Biochemist: The target is a putative beta-lactamase-inhibitor-like PepSY-like domain-containing protein from Cellulophaga.

Target sequence: MLYAAIESKQDLPGKKILESFEIKFPEALYATWTLKNNTIWEASFLWEKKEHTALFSSGGQWIETHSYLPLGTVPMVVQKKFNKDYPRNQVKHIFILRKPEGVFYEFLIRLGNKQYKVRYNSNGEMKEQLFV

Starting binder: SIIEMRKPNVIASNGKPLNIYIVLEESDEEYTIESVAKFIKMLMRQINKYVKSKKKQEKTRKEIIEILADMLGMDAKELEKAYDSN

Predicted complex (target, then binder):
Amino acid sequence: MLYAAIESKQDLPGKKILESFEIKFPEALYATWTLKNNTIWEASFLWEKKEHTALFSSGGQWIETHSYLPLGTVPMVVQKKFNKDYPRNQVKHIFILRKPEGVFYEFLIRLGNKQYKVRYNSNGEMKEQLFV
Amino acid sequence: SIIEMRKPNVIASNGKPLNIYIVLEESDEEYTIESVAKFIKMLMRQINKYVKSKKKQEKTRKEIIEILADMLGMDAKELEKAYDSN
């Protein structure tokens, strides 16, 4: 297995993290690991012919996965709610966010000179809005 | 288990050394010039978050190409051509 780790201090992801990663993403390739906030490991990798980003705790627990979602594949209920909430936006990217509690859809949008990340559950309920 | 680990010499834009570990562990994987070039592209995308000078980015990329070519028994010039073609 070929992988890389980038961090500001000196560590590789621990054995528990690498084992959890291999179990969660069998046959994943080209992982590059970075340590976020001294406690969270982020992997950027290729899995099932797509690029993903996944977060793991220092103890090896999977936290979440972000994957690019092609335009037109968002559930209709989510798309309609998003269009109502943000009628004059420019969508830069759409992501599917997978977490232990469920699936969410994130829109990265530009409104004027600011960028927003907006998150919906699969029923079209808005769960979060953050400046980026 | 780890077969080999390499550390390129990289200074981040904040003036501090950037610790980058390139790790080869035992596996049944076979590596091609094209697959390793893609790995280097994905790795450089992450490194470039810390290294903002294009001149330093190019130096780092060339060092990483040479490291991986040596680790995997590949021709460094072929690997560089594959990187530039993707």

Structural biologist: All structures and binding outcomes here are computed, with no experimental measurements behind them.

Biochemist: What happens with E25R and F39E in the binder?

Structural biologist: Predicted affinity decreases sharply, and the mutant has no reliable pose. Binder E25 pairs its backbone with target M1 and hydrogen-bonds to Y3, while helical F39 rests against target L2, Y3, A4 and Y30. A charge in that greasy patch is probably costly, though either replacement could be responsible. The start remains the current lead.

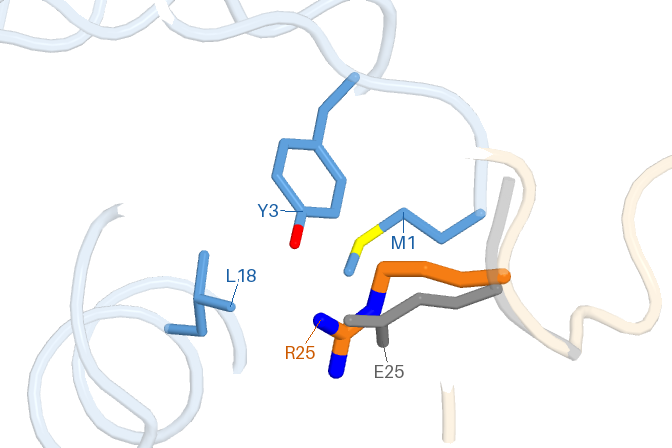
E25R, laid onto the earlier pose, near target M1, Y3 and L18, with the old side chain gray, the new one orange and target residues blue. Throughout, dashed lines are the polar contacts of just the one model drawn; the text counts only contacts that most of the models share.

Biochemist: How about I22V with R45L?

Structural biologist: The pair is predicted to be neutral and is not kept. Either side chain at strand position 22 only grazes target L2, Y3 and A4. Leucine gives up helical R45's salt bridge to target E51, while binder K38 gains contact with target Y30. The bridge seems dispensable here.

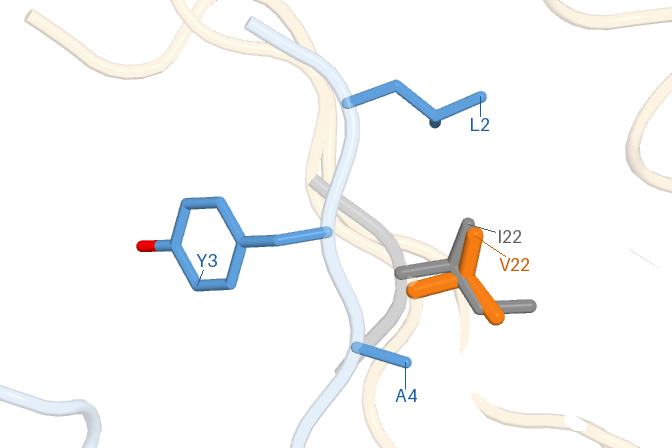
I22V beside target L2, Y3 and A4.

Biochemist: And I20L with Y21F, both on the binder's second strand?

Structural biologist: Predicted affinity is essentially unchanged, so the current lead stands. Leucine meets target I6 as isoleucine does. Phenylalanine keeps the backbone bond to target A5, loses the hydrogen bond to Q10's backbone, and trades contact with D11 for L12. Binder L43 also slips off target I6.

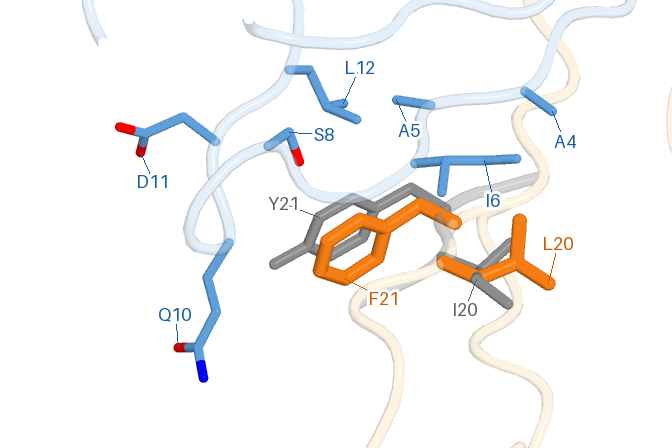
Y21F and I20L with target A5, I6, Q10, D11 and L12.

Biochemist: Suppose Y21F comes with V36I instead?

Structural biologist: That mutant is predicted to bind more tightly and becomes the current lead. F21 again reaches target L12, a suitable hydrophobic partner. In the first helix, V36 has no steady contact, whereas isoleucine brushes target L2 and Y30, and binder L43 gains target T32. The fit may be snugger, but neither replacement is isolated.

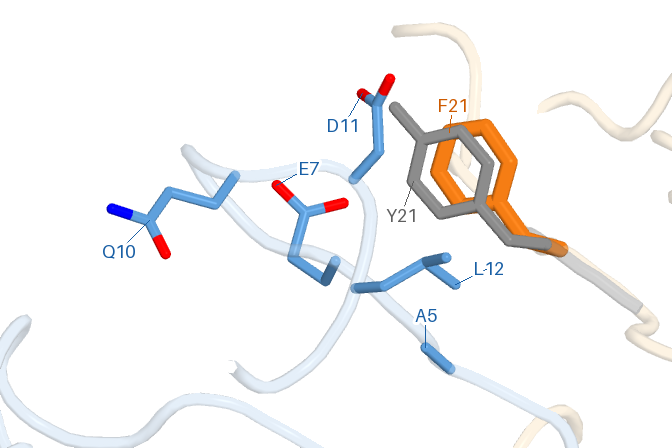
Y21F near target A5, Q10, D11 and L12.

Biochemist: What do I36F and Q46E do?

Structural biologist: They underperform in silico and are dropped. In the current lead, I36 skims target L2 and Y30, and helical Q46 lies against target T32 and S44. The mutant's pose is uncertain, so crowding by the ring is only a guess.

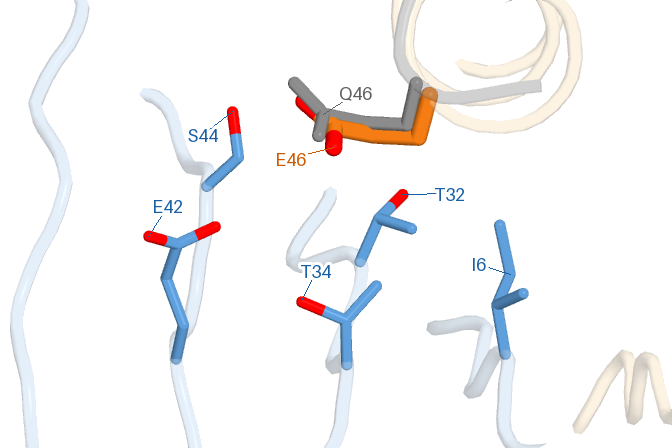
Q46E near target T32, E42 and S44.

Biochemist: What if Q46E accompanies P17I and Q57R?

Structural biologist: This combination is predicted to be deleterious and is set aside. Strand position 17 and helix position 57 have no steady target contact before or after. E46 still meets target T32 and S44 but puts a negative charge near target E42, and binder L43 loses T32. Repulsion is possible, though unproven.

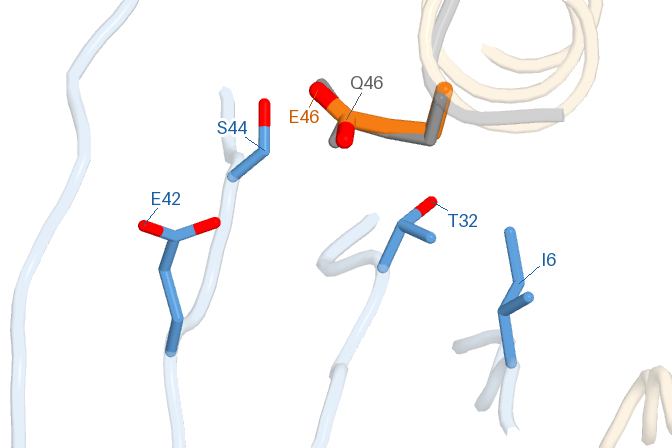
Q46E with target I6, T32, E42 and S44.

Biochemist: How do I20W and R45F fare?

Structural biologist: The mutant is predicted to bind far more weakly and is discarded. Binder I20 lightly touches target A5 and I6, and R45 pairs with target E51. No dependable pose emerges. Since an earlier mutant tolerates losing that salt bridge, ring bulk seems the likelier problem.

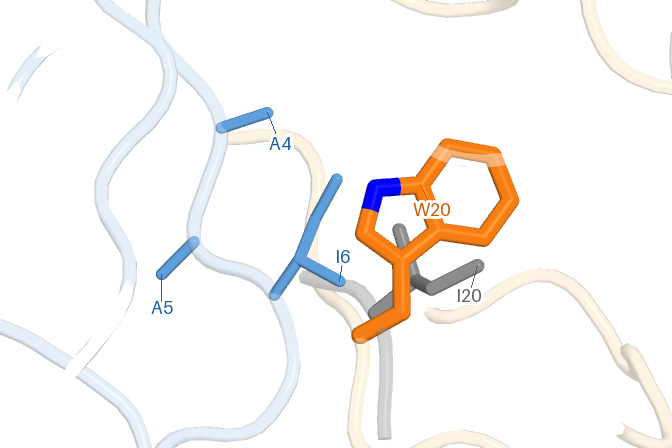
I20W beside target A4, A5 and I6.

Biochemist: And M5L, S35G and Q46E together?

Structural biologist: Predicted affinity increases, and all three enter the current lead. Position 5, on the first strand, grazes target L12 either way. Glycine removes helical S35's hydrogen bond and most of its contact with target Y30, while E46 again lies on target T32 and S44, near E42. These contacts don't explain the gain, but the like charge is evidently tolerable here.

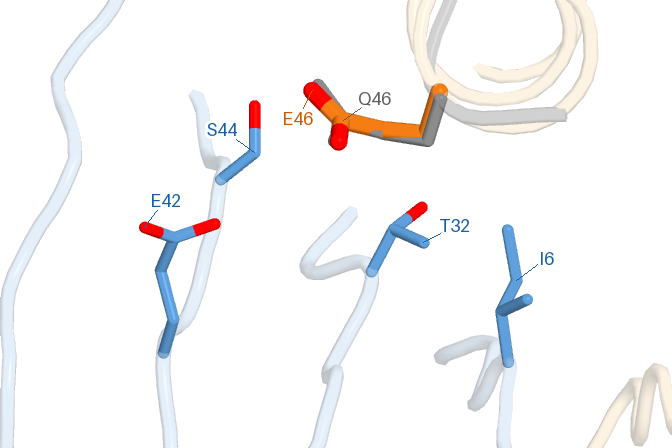
Q46E among target I6, T32, E42 and S44.

Biochemist: What about N19S, G35I and M42I?

Structural biologist: They underperform badly in silico, with no trustworthy pose, and are not kept. Binder N19 hydrogen-bonds to the backbone of target E7 and S8, G35 sits by target Y30, and M42 contacts target F45, L46 and E51. Branched isoleucines may fit this helix face poorly, though the serine could also matter.

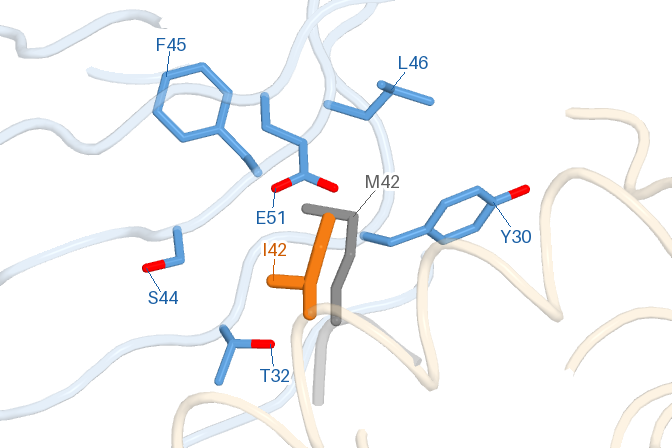
M42I near target F45, L46 and E51.

Biochemist: What comes of I47A with Y50F?

Structural biologist: The pair is predicted to be beneficial and joins the current lead. Both sit in the first helix, facing target I6, which position 47 skims and position 50 leans on, before and after. Shedding a hydroxyl may suit that hydrophobic neighbor, but the contacts don't show which replacement helps.

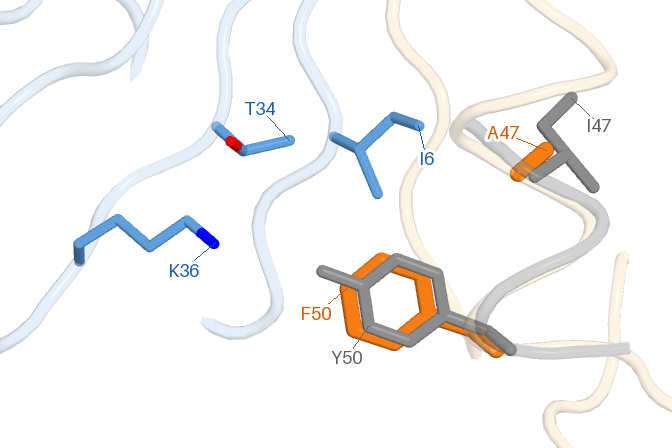
Y50F and I47A near target I6, T34 and K36.

Biochemist: How does the binder take L5D and F21M?

Structural biologist: Predicted affinity decreases, so neither stays. Aspartate loses L5's light touch on target L12. Methionine keeps the backbone bond to target A5 and contact with L12, but loses the ring's contact with Q10. This corner may prefer broader hydrophobic cover.

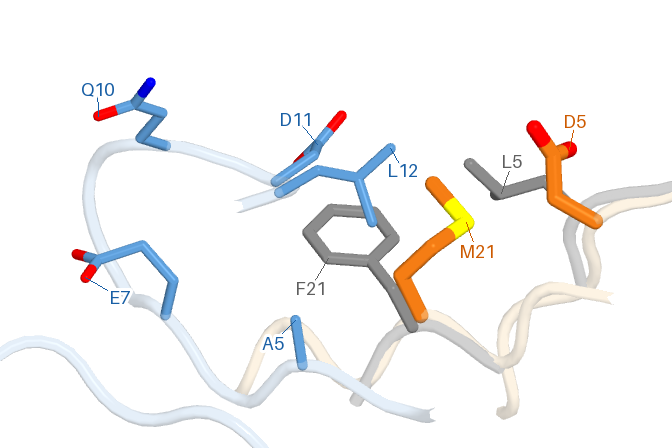
F21M and L5D near target A5, Q10 and L12.

Biochemist: And L43V with L68F?

Structural biologist: Binding is predicted to be much weaker, and the current lead holds. Binder L43 nestles against target A4, I6 and T32, which the shorter valine hardly reaches. Position 68, in the second helix, contacts target L2 either way. Binder L24 gains L2, but S27 loses its bond to target M1 and E46 loses target S44. Underfilling at 43 is a plausible cause.

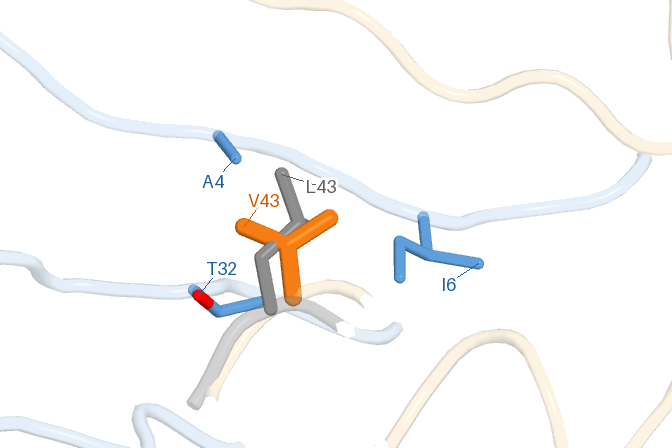
L43V facing target A4, I6 and T32.

Biochemist: What is the result for E29N and M42F?

Structural biologist: A large drop in predicted affinity rules them out. Loop position 29 only skims target M1 and L29 after the change, as it does before. F42 keeps methionine's partners, target F45, L46 and E51, but binder K38 loses a salt bridge to E51, L43 loses target T32 and E46 loses target S44. The rigid ring may displace the helix.

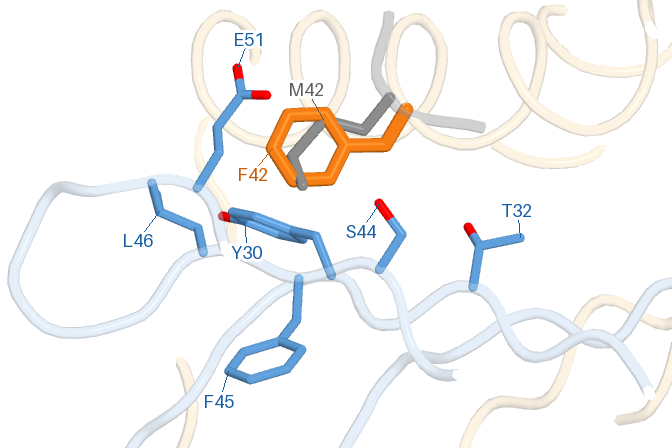
M42F near target T32, S44, F45, L46 and E51.

Biochemist: How about I22L and E46Y?

Structural biologist: They are predicted to be deleterious and are left behind. Tyrosine keeps target T32 and S44, adds T34 and replaces the like charge near E42 with a hydrogen bond. Meanwhile, L22 loses a slight touch on target L2, and binder N19 loses a bond to target E7. Attractive local contacts don't guarantee a better prediction.

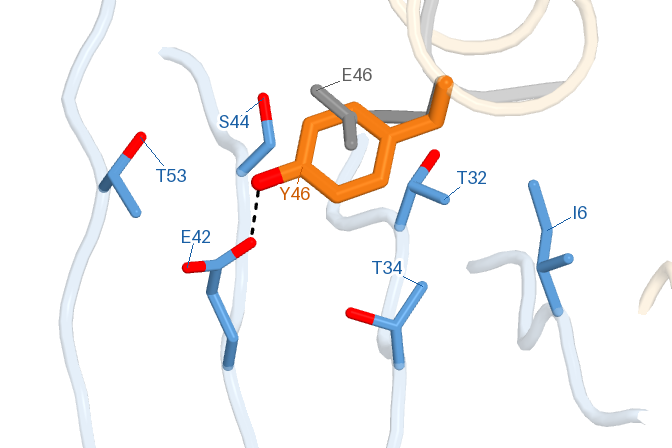
E46Y with target T32, T34, E42 and S44.

Biochemist: What do P17I, E29I and K56L give?

Structural biologist: This mutant underperforms in silico and is not adopted. Positions 17 and 56 have no steady target contact in either form. E29 brushes target M1, L2, A28 and L29, and isoleucine only L29. Binder L24 gains target L2, and binder Y31 gains target Y30. The contacts leave the decline unexplained.

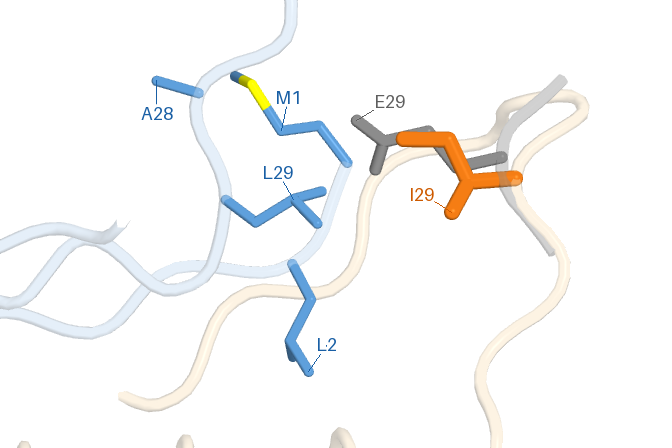
E29I near target M1, L2, A28 and L29.

Biochemist: And E29I paired with P8L?

Structural biologist: It outperforms the current lead in silico and takes its place. Position 8, on the first strand, has no steady target contact either way. I29 again skims target L29, and the same L24 and Y31 contacts appear, while N19 loses a bond to target E7. Since both mutants share E29I, the difference presumably comes from its companions, perhaps through the binder's fold.

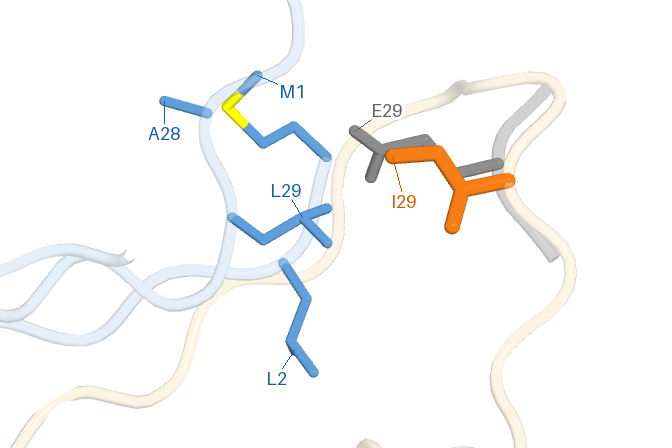
E29I beside target M1, L2, A28 and L29.

Biochemist: What happens with S27M and G35N?

Structural biologist: Predicted affinity falls steeply, the pose is unreliable, and both are dropped. Loop residue S27 hydrogen-bonds to target M1's backbone, which methionine's side chain cannot mimic. G35 now bonds through its backbone to target Y30, an approach that asparagine might obstruct.

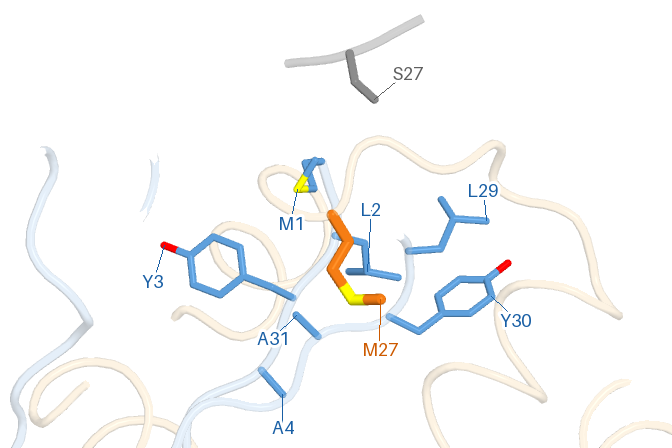
S27M, laid onto the earlier pose, near target M1, L2 and Y3.

Biochemist: What about F39L and L72K?

Structural biologist: They are predicted to be strongly deleterious and are not kept. Leucine retains target L2 and Y30 but loses Y3 and A4, suggesting that this patch needs the ring's breadth. In the second helix, lysine gives up L72's faint contact with target L2 and could also unsettle the fold. Binder E25 no longer rests against target M1.

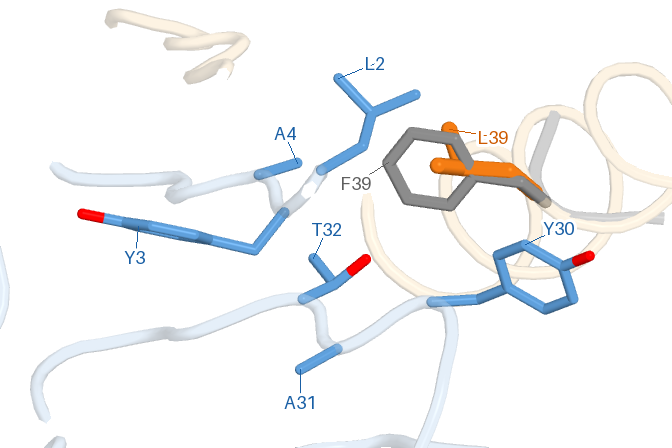
F39L facing target L2, Y3, A4 and Y30.

Biochemist: And G35E with E46R?

Structural biologist: The mutant is predicted to bind much more weakly, so the current lead stays. E35 presses against target Y30 but loses glycine's backbone bond. R46 keeps target T32 and the hydrogen bond to S44, and removes the like charge near E42. Neither that nor new contacts from binder S27 and M42 compensates, so crowding at 35 is a reasonable suspect.

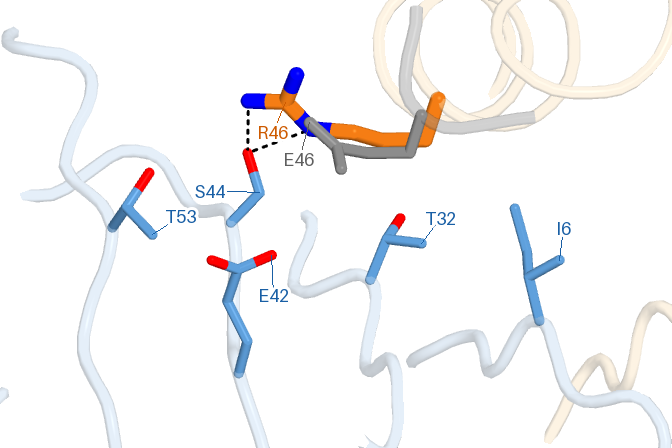
E46R near target T32, E42 and S44.

Biochemist: Which design is best overall?

Structural biologist: The one carrying M5L, P8L, Y21F, E29I, S35G, V36I, Q46E, I47A and Y50F. It has a confidently modelled interface and is predicted to bind far more tightly than the start.

Final binder: SIIELRKLNVIASNGKPLNIFIVLEESDIEYTIEGIAKFIKMLMREANKFVKSKKKQEKTRKEIIEILADMLGMDAKELEKAYDSN

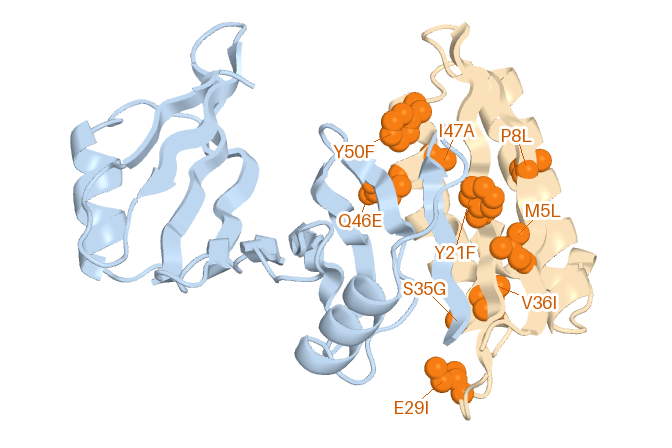
The final complex, with the target pale blue, the binder pale orange and side chains that differ from the start as orange spheres.

Biochemist: So what does this target want from a binder?

Structural biologist: The predictions favor a strand whose backbone, at binder positions 19, 21, 23 and 25, pairs with target E7, A5, Y3 and M1, followed by a small hydrogen-bonding residue at 27. Hydrophobic side chains cover the neighboring surface: an aromatic at 21 for target Q10 and L12, aliphatics at 18 and 20 for I6, and leucines at 24 and 68 for L2.

Along the first helix, they favor glycine at 35 beside target Y30, a broad ring at 39, flexible methionine at 42, leucine at 43 and phenylalanine at 50. Binder K38 and R45 pair with target E51, though R45 appears replaceable, and glutamate at 46 is tolerated despite target E42.

Mutants with bulk at 20, 27 or 35, branching or a ring at 42, smaller side chains at 39 or 43, or new charges on hydrophobic contacts fare poorly in silico. Because the replacements come in groups, these preferences remain inferences.